The target is a DUF3052 domain-containing protein from Rhodospirillales, and the sequence used here may be just one domain of it. Its binding site spans several strands and nearby loops, and the design set against it is a helical minibinder of 63 residues.

Target sequence: MVCAVIDPPAGFKHGLQASTASEPELILAFASDRASLGRVAARALDLYGVGGRLWFAYPKKTGPVRSDLDRDHGWEPLTQAGLLPVTQVALDNTWSALRFRLREEVPTLTRKV

Starting binder: RPFTPEEREEFERILEKILRGEGDDALPPMRNPDFSARFFEFVRRNGSEEEFARALAYILSRA

Co-folded model of the target and the binder:
Amino acid sequence: MVCAVIDPPAGFKHGLQASTASEPELILAFASDRASLGRVAARALDLYGVGGRLWFAYPKKTGPVRSDLDRDHGWEPLTQAGLLPVTQVALDNTWSALRFRLREEVPTLTRKV
Amino acid sequence: RPFTPEEREEFERILEKILRGEGDDALPPMRNPDFSARFFEFVRRNGSEEEFARALAYILSRA
């Protein structure tokens, strides 16, 4: 599997080999706050292709890292680019990850706004 | 915090399926954030770095 890991925090052991290939199958981008999200979102979206999995990791409210990101707030760089959050997975006590998909990739006949 | 015998048995089973490539079926508990964080902690403590990477890539590809 071709993976891209963007800005992982020091000490976050993931074991994934970073790839320079365009359109990786999996992107995991780390954003500790809204300012860093703006930078990492641009980089992640340059790599993202239809069919890939785009995940953004952010600090949990219950964790030790304070952040102005949470599940429901701060994601305008992605939503204004036409992406919707669809799934959340917790990675550890500090980090949760949200998956984003292009609006046109989500079945529109079954969705409510 | 130690893992219960039930957690260890279930997490080992999930990890074995991922490592054999048999985990195509849904892994429904991974959307529960308490479960997913606990599973990744288990793999960090009991598996190799490569096994963790494979588990992480698999789950983020299926969730």
């Amino acid at each position: 599997m071709v993976c891209a890991v963007i800005d992982p925090p020091a000490g976050f052991k993931h074991g994934l080999q970073a790839s320079t290939a365009s359109e990786p199958e999996l992107i995991l981008a780390f954003a500790s706050d809204r300012a860093s999200l703006g930078r990492v979102a641009a980089r992640a979206l340059d790599l993202y292709g239809v069919g890939g999995r785009l995940w953004f990791a952010y600090p949990k409210k219950t964790g030790p890292v304070r952040s102005d990101l949470d599940r429901d707030h701060g994601w305008e760089p992605l939503t204004q680019a036409g992406l919707l959050p669809v799934t959340q997975v917790a990675l550890d006590n500090t980090w949760s990850a949200l998956r984003f998909r292009l609006r046109e990739e989500v079945p529109t006949l079954t969705r409510k706004v | 915090r130690p893992f219960t015998p039930e957690e260890r048995e279930e997490f080992e089973r999930i990890l074995e399926k991922i490592l054999r490539g048999e985990g195509d079926d849904a892994l429904p508990p991974m959307r529960n954030p308490d479960f997913s964080a606990r599973f990744f902690e288990f793999v960090r403590r009991n598996g190799s770095e490569e096994e963790f990477a494979r588990a992480l890539a698999y789950i983020l590809s299926r969730a």

Every structure and binding effect here is a model's prediction, and none is an experimental finding. Each candidate makes one or more swaps in the incumbent, the best binder so far, and is compared with it.

Is binding gained or reduced with L60N? Prediction: Reduced, and greatly. In the fourth helix, the binder's Leu60 rests against the target's Leu26, Leu28 and Trp55, and its backbone hydrogen bonds to Trp55. With asparagine, the model finds no reliable placement for the binder. A polar amide probably suits this greasy strand surface poorly.

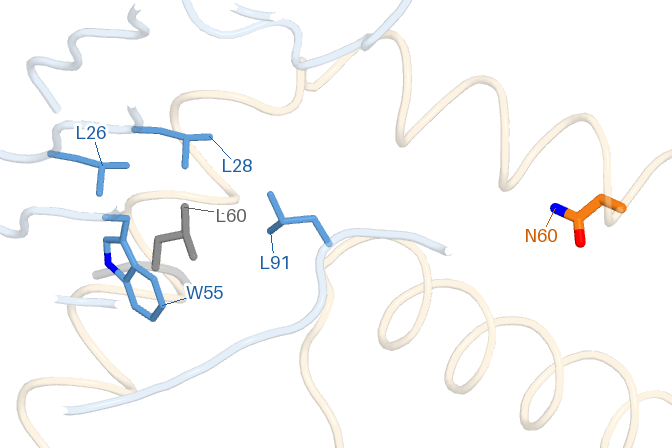
L60N, overlaid on the earlier pose near the target's Leu26, Leu28 and Trp55, with the old side chain gray, the new one orange and target residues blue. Throughout, dashed lines are the polar contacts of just the one model drawn; the text follows the consensus of the predictions, so the two can differ.

Suppose A37P, R44H, E49K and L56V are present together: does the binder become a poorer one? Prediction: Yes, far poorer. The original residues touch the target's Ala90 and Asp92 (from Ala37), Lys13 (from Arg44 and Glu49), and His14 and Leu16 (from Leu56). The candidate has no trustworthy pose. Proline may disturb the third helix, and Lys49 may repel the target's Lys13, but no swap can be singled out.

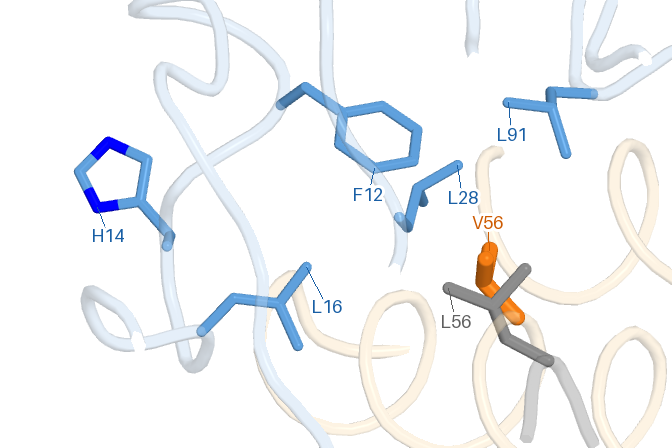
L56V beside the target's Phe12, His14 and Leu16.

In which direction does P33D shift affinity? Prediction: Neither; affinity is likely about unchanged. Pro33, in the binder's third helix, only grazes the target's Ala90. Aspartate sits against Ala90 and hydrogen bonds to the target's Gln88, perhaps only repaying the cost of shedding water. The starting design remains the incumbent.

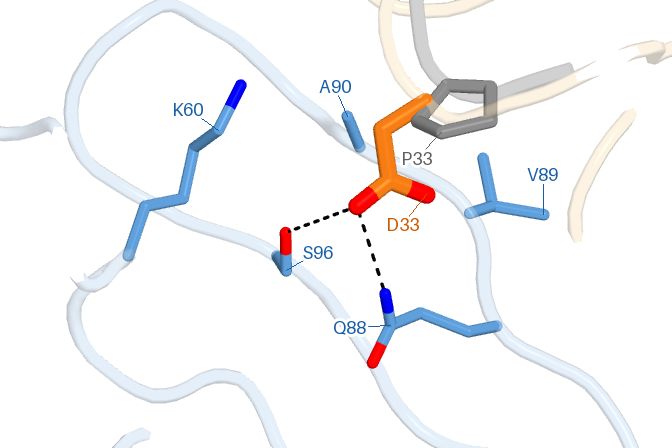
P33D near the target's Lys60, Gln88 and Ala90.

How does the L60Q candidate bind compared with the incumbent? Prediction: Far more weakly. Leucine's fit against the target's Leu26, Leu28 and Trp55 gives way to an uncertain pose. Glutamine is longer than asparagine and fares similarly, which suggests that extra reach cannot make up for polarity here.

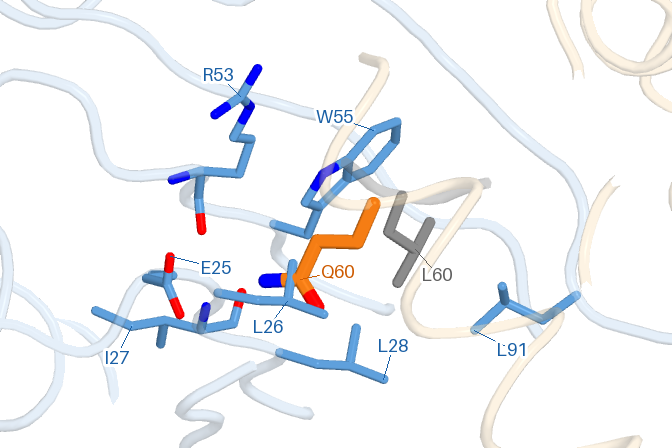
L60Q, overlaid on the earlier pose near the target's Leu26, Leu28 and Trp55.

Is binding gained or reduced with A37F? Prediction: Reduced. The binder's Ala37 touches the target's Ala90 and Asp92 and shares a backbone hydrogen bond with Ala90. Phenylalanine loses Ala90 and lies against Asp92 and Asn93, while the binder's Arg44 moves its hydrogen bond from the target's Lys13 backbone to that of Leu91. A rigid, nonpolar ring may fit this polar loop badly.

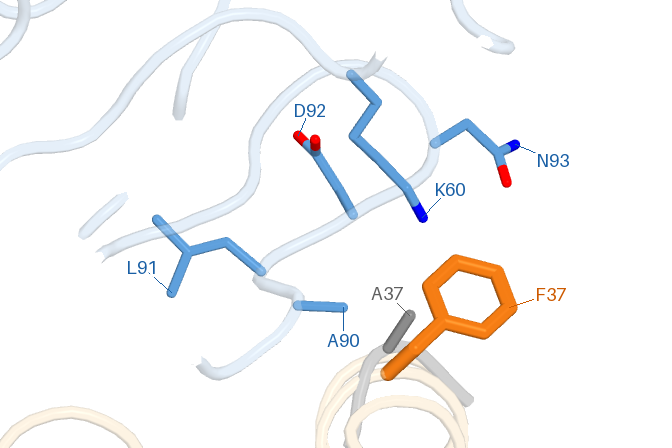
A37F beside the target's Ala90, Asp92 and Asn93.

Suppose A37R is present: does the binder become a poorer one? Prediction: No, it is about as good as before. Arginine keeps alanine's backbone bond to the target's Ala90, lies along Asp92 and Asn93, and hydrogen bonds to Asn93. The loop seems to accommodate a flexible, polar side chain, but the incumbent stands.

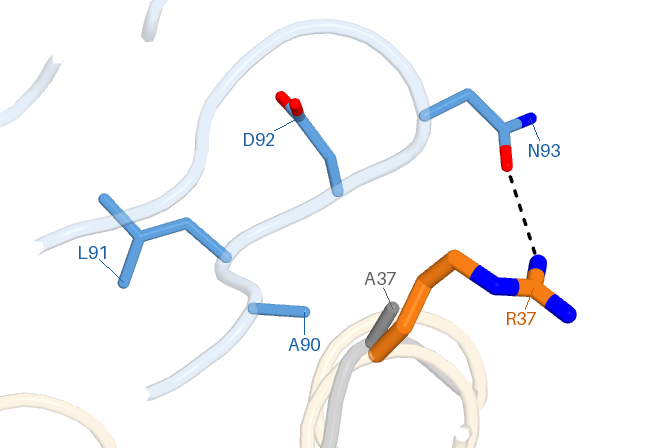
A37R beside the target's Ala90, Asp92 and Asn93.

In which direction do A37E, R44M, L56M and L60P together shift affinity? Prediction: Downward; affinity likely drops steeply. The replaced residues reach the target's Ala90, Asp92, Lys13, His14, Leu16 and the patch around Trp55, and without them no dependable pose emerges. Proline could break the fourth helix, and Glu37 could repel the target's Asp92, though neither is tested alone.

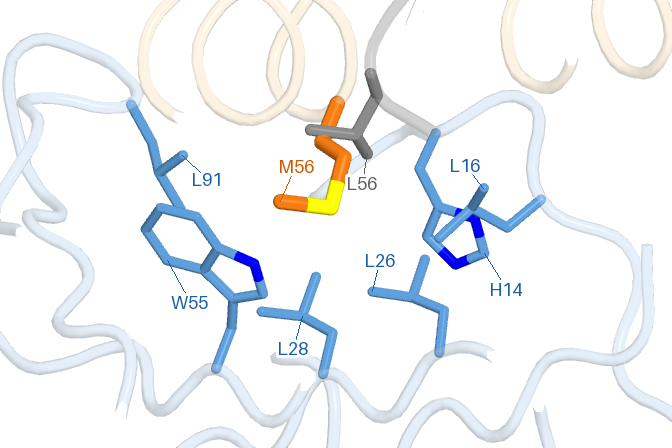
L56M near the target's His14, Leu16 and Leu28.

How does the A63L candidate bind compared with the incumbent? Prediction: More tightly. The binder's terminal Ala63 touches the target's Trp55 and makes a backbone hydrogen bond to Thr87. Leucine stays against Trp55, while its backbone bonds instead to the target's Arg53 and Arg99. Better cover for the tryptophan and a reseated chain end may outweigh the contact lost between the binder's Leu56 and the target's His14. A63L is carried forward.

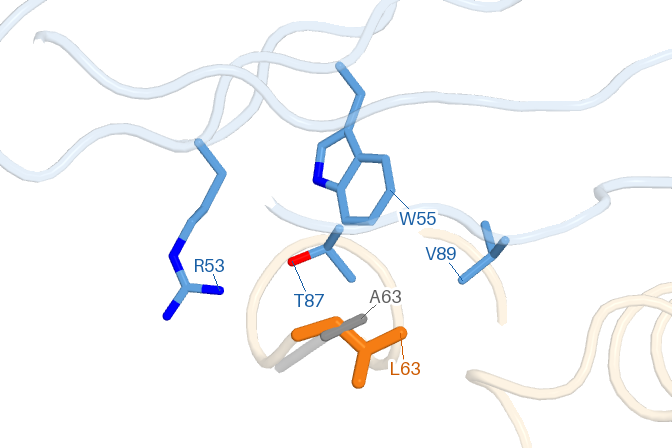
A63L near the target's Arg53, Trp55 and Thr87.

Is binding gained or reduced with R31E? Prediction: Greatly reduced. In the incumbent, Arg31 of the second helix only brushes the target's Thr87 and Gln88, and glutamate settles against Thr87. These contacts do not explain so large a loss. The changed charge of this stretch of binder is one possible cause.

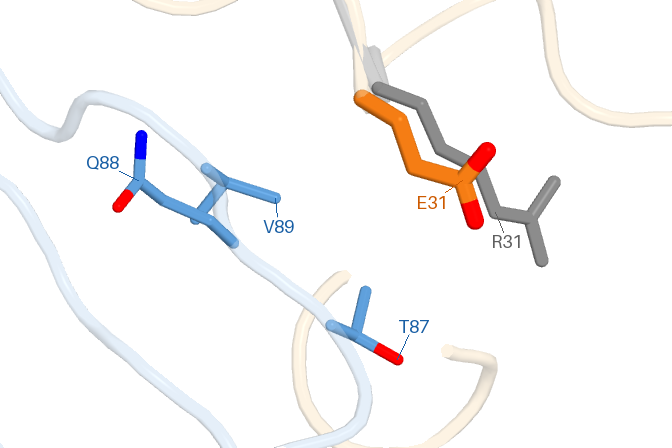
R31E beside the target's Thr87, Gln88 and Val89.

Suppose L60A is present: does the binder become a poorer one? Prediction: Yes, a poorer one. Alanine keeps the backbone bond to the target's Trp55 and still touches Leu26 and Trp55, but cannot reach Leu28 as leucine does. The loss is milder than with the amides, so underfilling this patch seems less costly than putting a polar group in it.

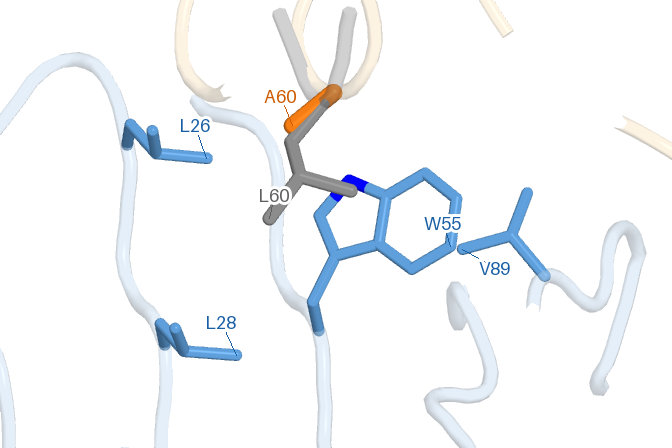
L60A facing the target's Leu26, Leu28 and Trp55.

In which direction do P33W, R44L, A53N and S61I together shift affinity? Prediction: Downward; affinity likely falls a long way. In the incumbent, Pro33 skims the target's Ala90, Arg44 bonds to the Lys13 backbone, Ala53 nestles against Gly15 and Leu16, and Ser61 touches Met1 and bonds through its backbone to Arg53. The candidate cannot be placed with confidence. Crowding at the small positions is plausible but unproven.

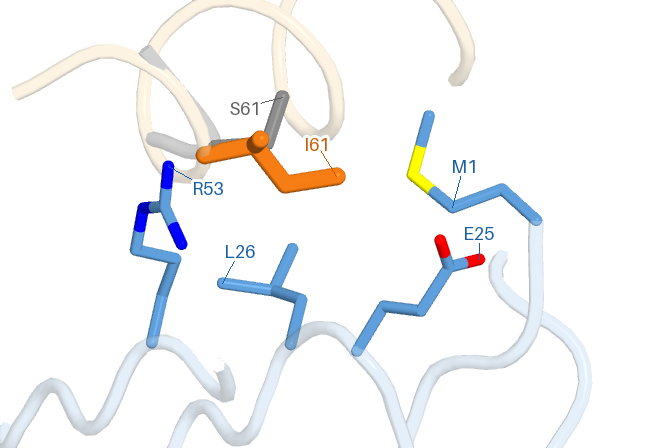
S61I near the target's Met1, Leu26 and Arg53.

How does A37R bind compared with the incumbent, which now carries Leu63? Prediction: More tightly. Here the binder's Ala37 touches only the target's Asp92, and arginine extends the contact to Asn93. The binder's Arg31 also settles against the target's Thr87, and its Arg62 gains a backbone bond to the target's Arg53. This swap was about neutral earlier, so its value seems to depend on how the rest of the binder sits. A37R joins A63L in the incumbent.

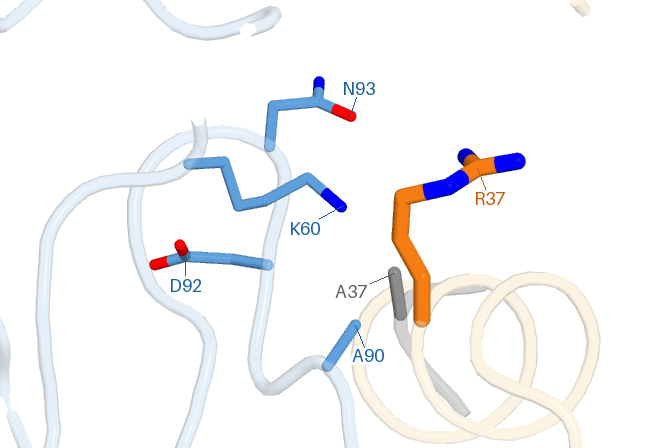
A37R near the target's Lys60, Asp92 and Asn93.

Is binding gained or reduced with A57L? Prediction: Reduced. Ala57, in the binder's fourth helix, lies just within reach of the target's Met1, Leu16 and Leu26. Leucine presses against Met1, Cys3 and Leu16. Added hydrophobic contact does not pay here, perhaps because the larger side chain keeps the helix from seating comfortably.

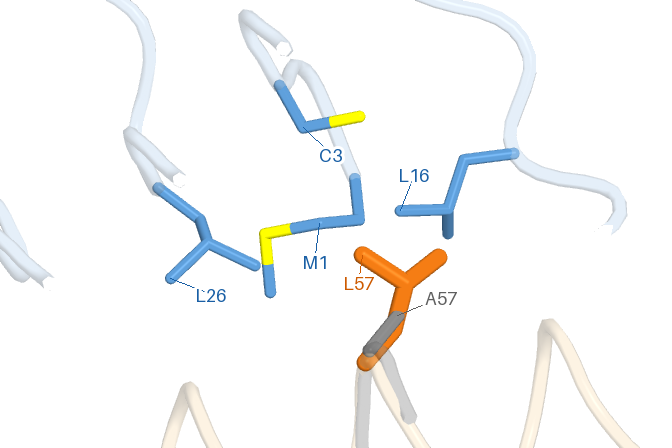
A57L beside the target's Met1, Cys3, Leu16 and Leu26.

Suppose F52T, A53L, L56F and R62L are present together: does the binder become a poorer one? Prediction: Yes, much poorer. The binder's Phe52, Ala53 and Leu56 cover the target's Phe12, His14, Gly15 and Leu16, while the Arg62 backbone bonds to the target's Arg53. No convincing pose survives. Removing one ring while enlarging its neighbors probably spoils the helix's fit, though the individual effects are unknown.

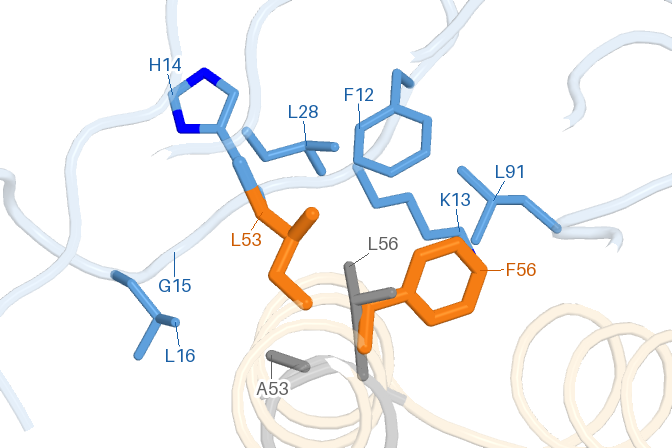
A53L and L56F near the target's Phe12, His14, Gly15 and Leu16.

In which direction do F40L, L56N, L60F and S61M together shift affinity? Prediction: Downward; affinity likely drops sharply. The binder adopts a different pose. Position 40 loses the target's Leu91, position 56 loses His14 and Leu16, and Phe60 only glances off Trp55 and Val89. Met61, replacing a serine that met the target's Met1 and Arg53, takes over Leu60's contacts with Leu26, Leu28 and Trp55. Filling that patch is apparently not enough when other contacts go.

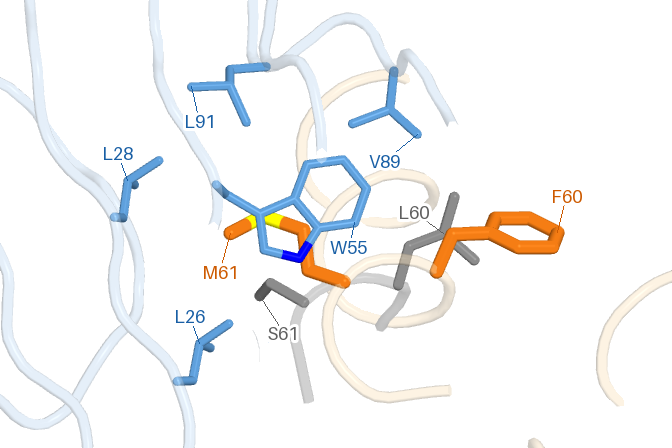
S61M and L60F near the target's Leu26, Leu28 and Trp55, with the old binder overlaid on the new pose.

How does R31E bind compared with the incumbent, now that Arg37 is in place? Prediction: Far more weakly. Arginine and glutamate both rest against the target's Thr87, but the binder's Arg62 loses its backbone bond to the target's Arg53. That distant change hints at a shift in seating, although the contacts again leave the size of the loss unexplained.

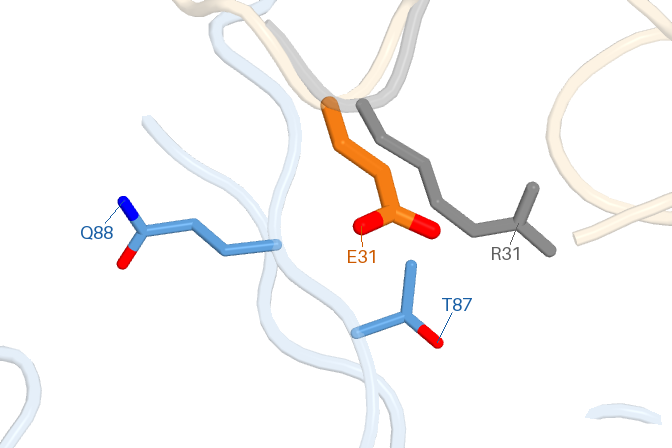
R31E beside the target's Thr87 and Gln88.

Is binding gained or reduced with P29K, R31E, P33D and D34R together? Prediction: Gained. Binder positions 29 and 34 make no lasting target contact before or after, and position 31 stays against the target's Thr87. Where Pro33 grazed the target's Ala90, Asp33 forms a salt bridge with the target's Lys60.

The bridge is an appealing explanation, yet P33D alone was about neutral in the starting design, and R31E alone was very costly. Lys29 and Arg34 offset the new negative charges, which may be why Glu31 is now tolerated. The credit belongs to the set, and the whole set enters the incumbent.

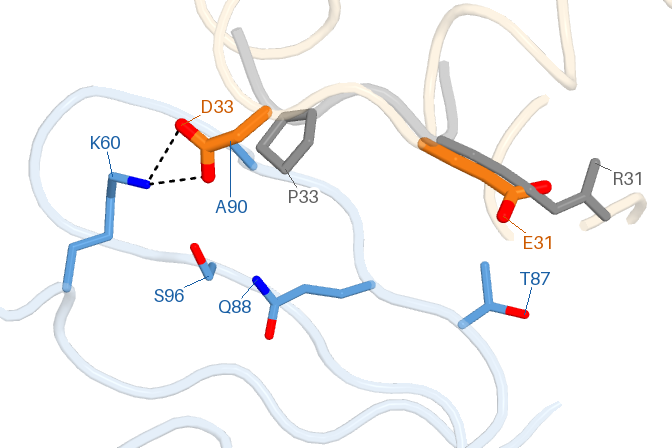
P33D and R31E near the target's Lys60, Thr87 and Gln88.

Suppose L60W is present: does the binder become a poorer one? Prediction: Yes, far poorer. Leucine fits against the target's Leu26, Leu28 and Trp55, whereas tryptophan leaves the binder's placement unresolved. Its double ring is probably too bulky, so size appears to matter here as well as hydrophobicity.

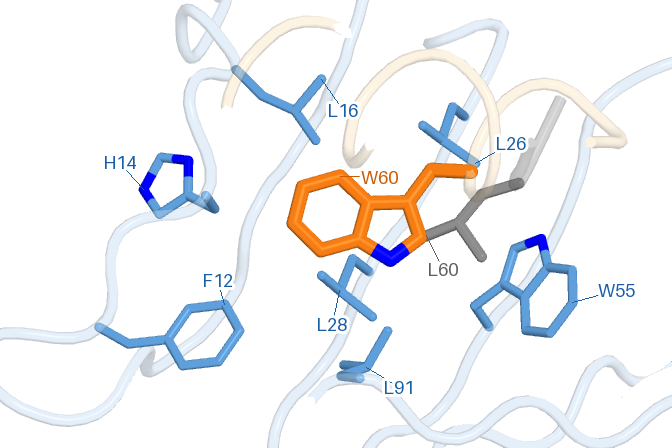
L60W facing the target's Leu26, Leu28 and Trp55.

In which direction does A53H shift affinity? Prediction: Downward; affinity likely drops greatly. Histidine keeps alanine's contacts with the target's Gly15 and Leu16 and adds hydrogen bonds to their backbone. Meanwhile the binder's Phe52 meets the target's Lys13, and its Arg44 trades the Lys13 backbone for that of Leu91. The ring may wedge into a space suited to a methyl group, disturbing more than its new bonds repay.

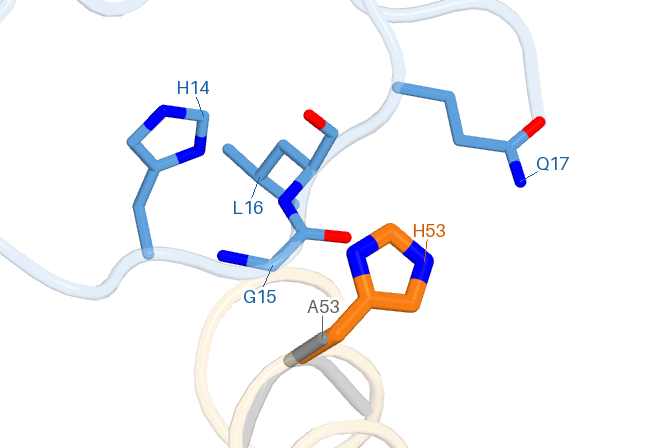
A53H beside the target's His14, Gly15 and Leu16.

The best design overall therefore carries P29K, R31E, P33D, D34R, A37R and A63L. It is predicted to bind far better than the starting design, with a confidently modelled interface.

Final binder: RPFTPEEREEFERILEKILRGEGDDALPKMENDRFSRRFFEFVRRNGSEEEFARALAYILSRL

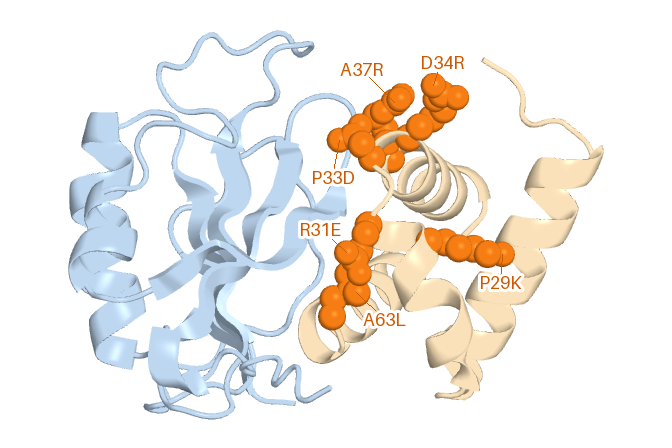
The whole final complex, with the target pale blue, the binder pale orange and side chains that differ from the start shown as orange spheres.

What, then, does this target want from a binder? The predictions favor a close hydrophobic fit along the fourth helix. Leucine at binder position 60, against the target's Leu26, Leu28 and Trp55, beats the smaller, larger and polar replacements tried. Leucine at 63 adds cover for Trp55 and a backbone bond to the target's Arg99. Alanine is favored at 53 and 57, where the helix runs close to the target.

The best design also keeps Phe52 and Leu56 against the target's His14, Phe40 against Leu91, Ser61 by Met1 and Arg53, and hydrogen bonds from Ser36 and Arg44 to the target's backbone. None of these is swapped alone, so their individual importance is less certain.

At the polar side of the site, the predictions favor arginine at binder position 37, along the target's Asp92 and Asn93, despite a like charge nearby on the target's Lys60. They favor Asp33 paired with that lysine, as part of a set with Lys29, Glu31 and Arg34. They argue against reversing the charge at 31 alone, putting phenylalanine at 37, making position 60 polar or oversized, and enlarging 53 or 57 merely to gain contacts.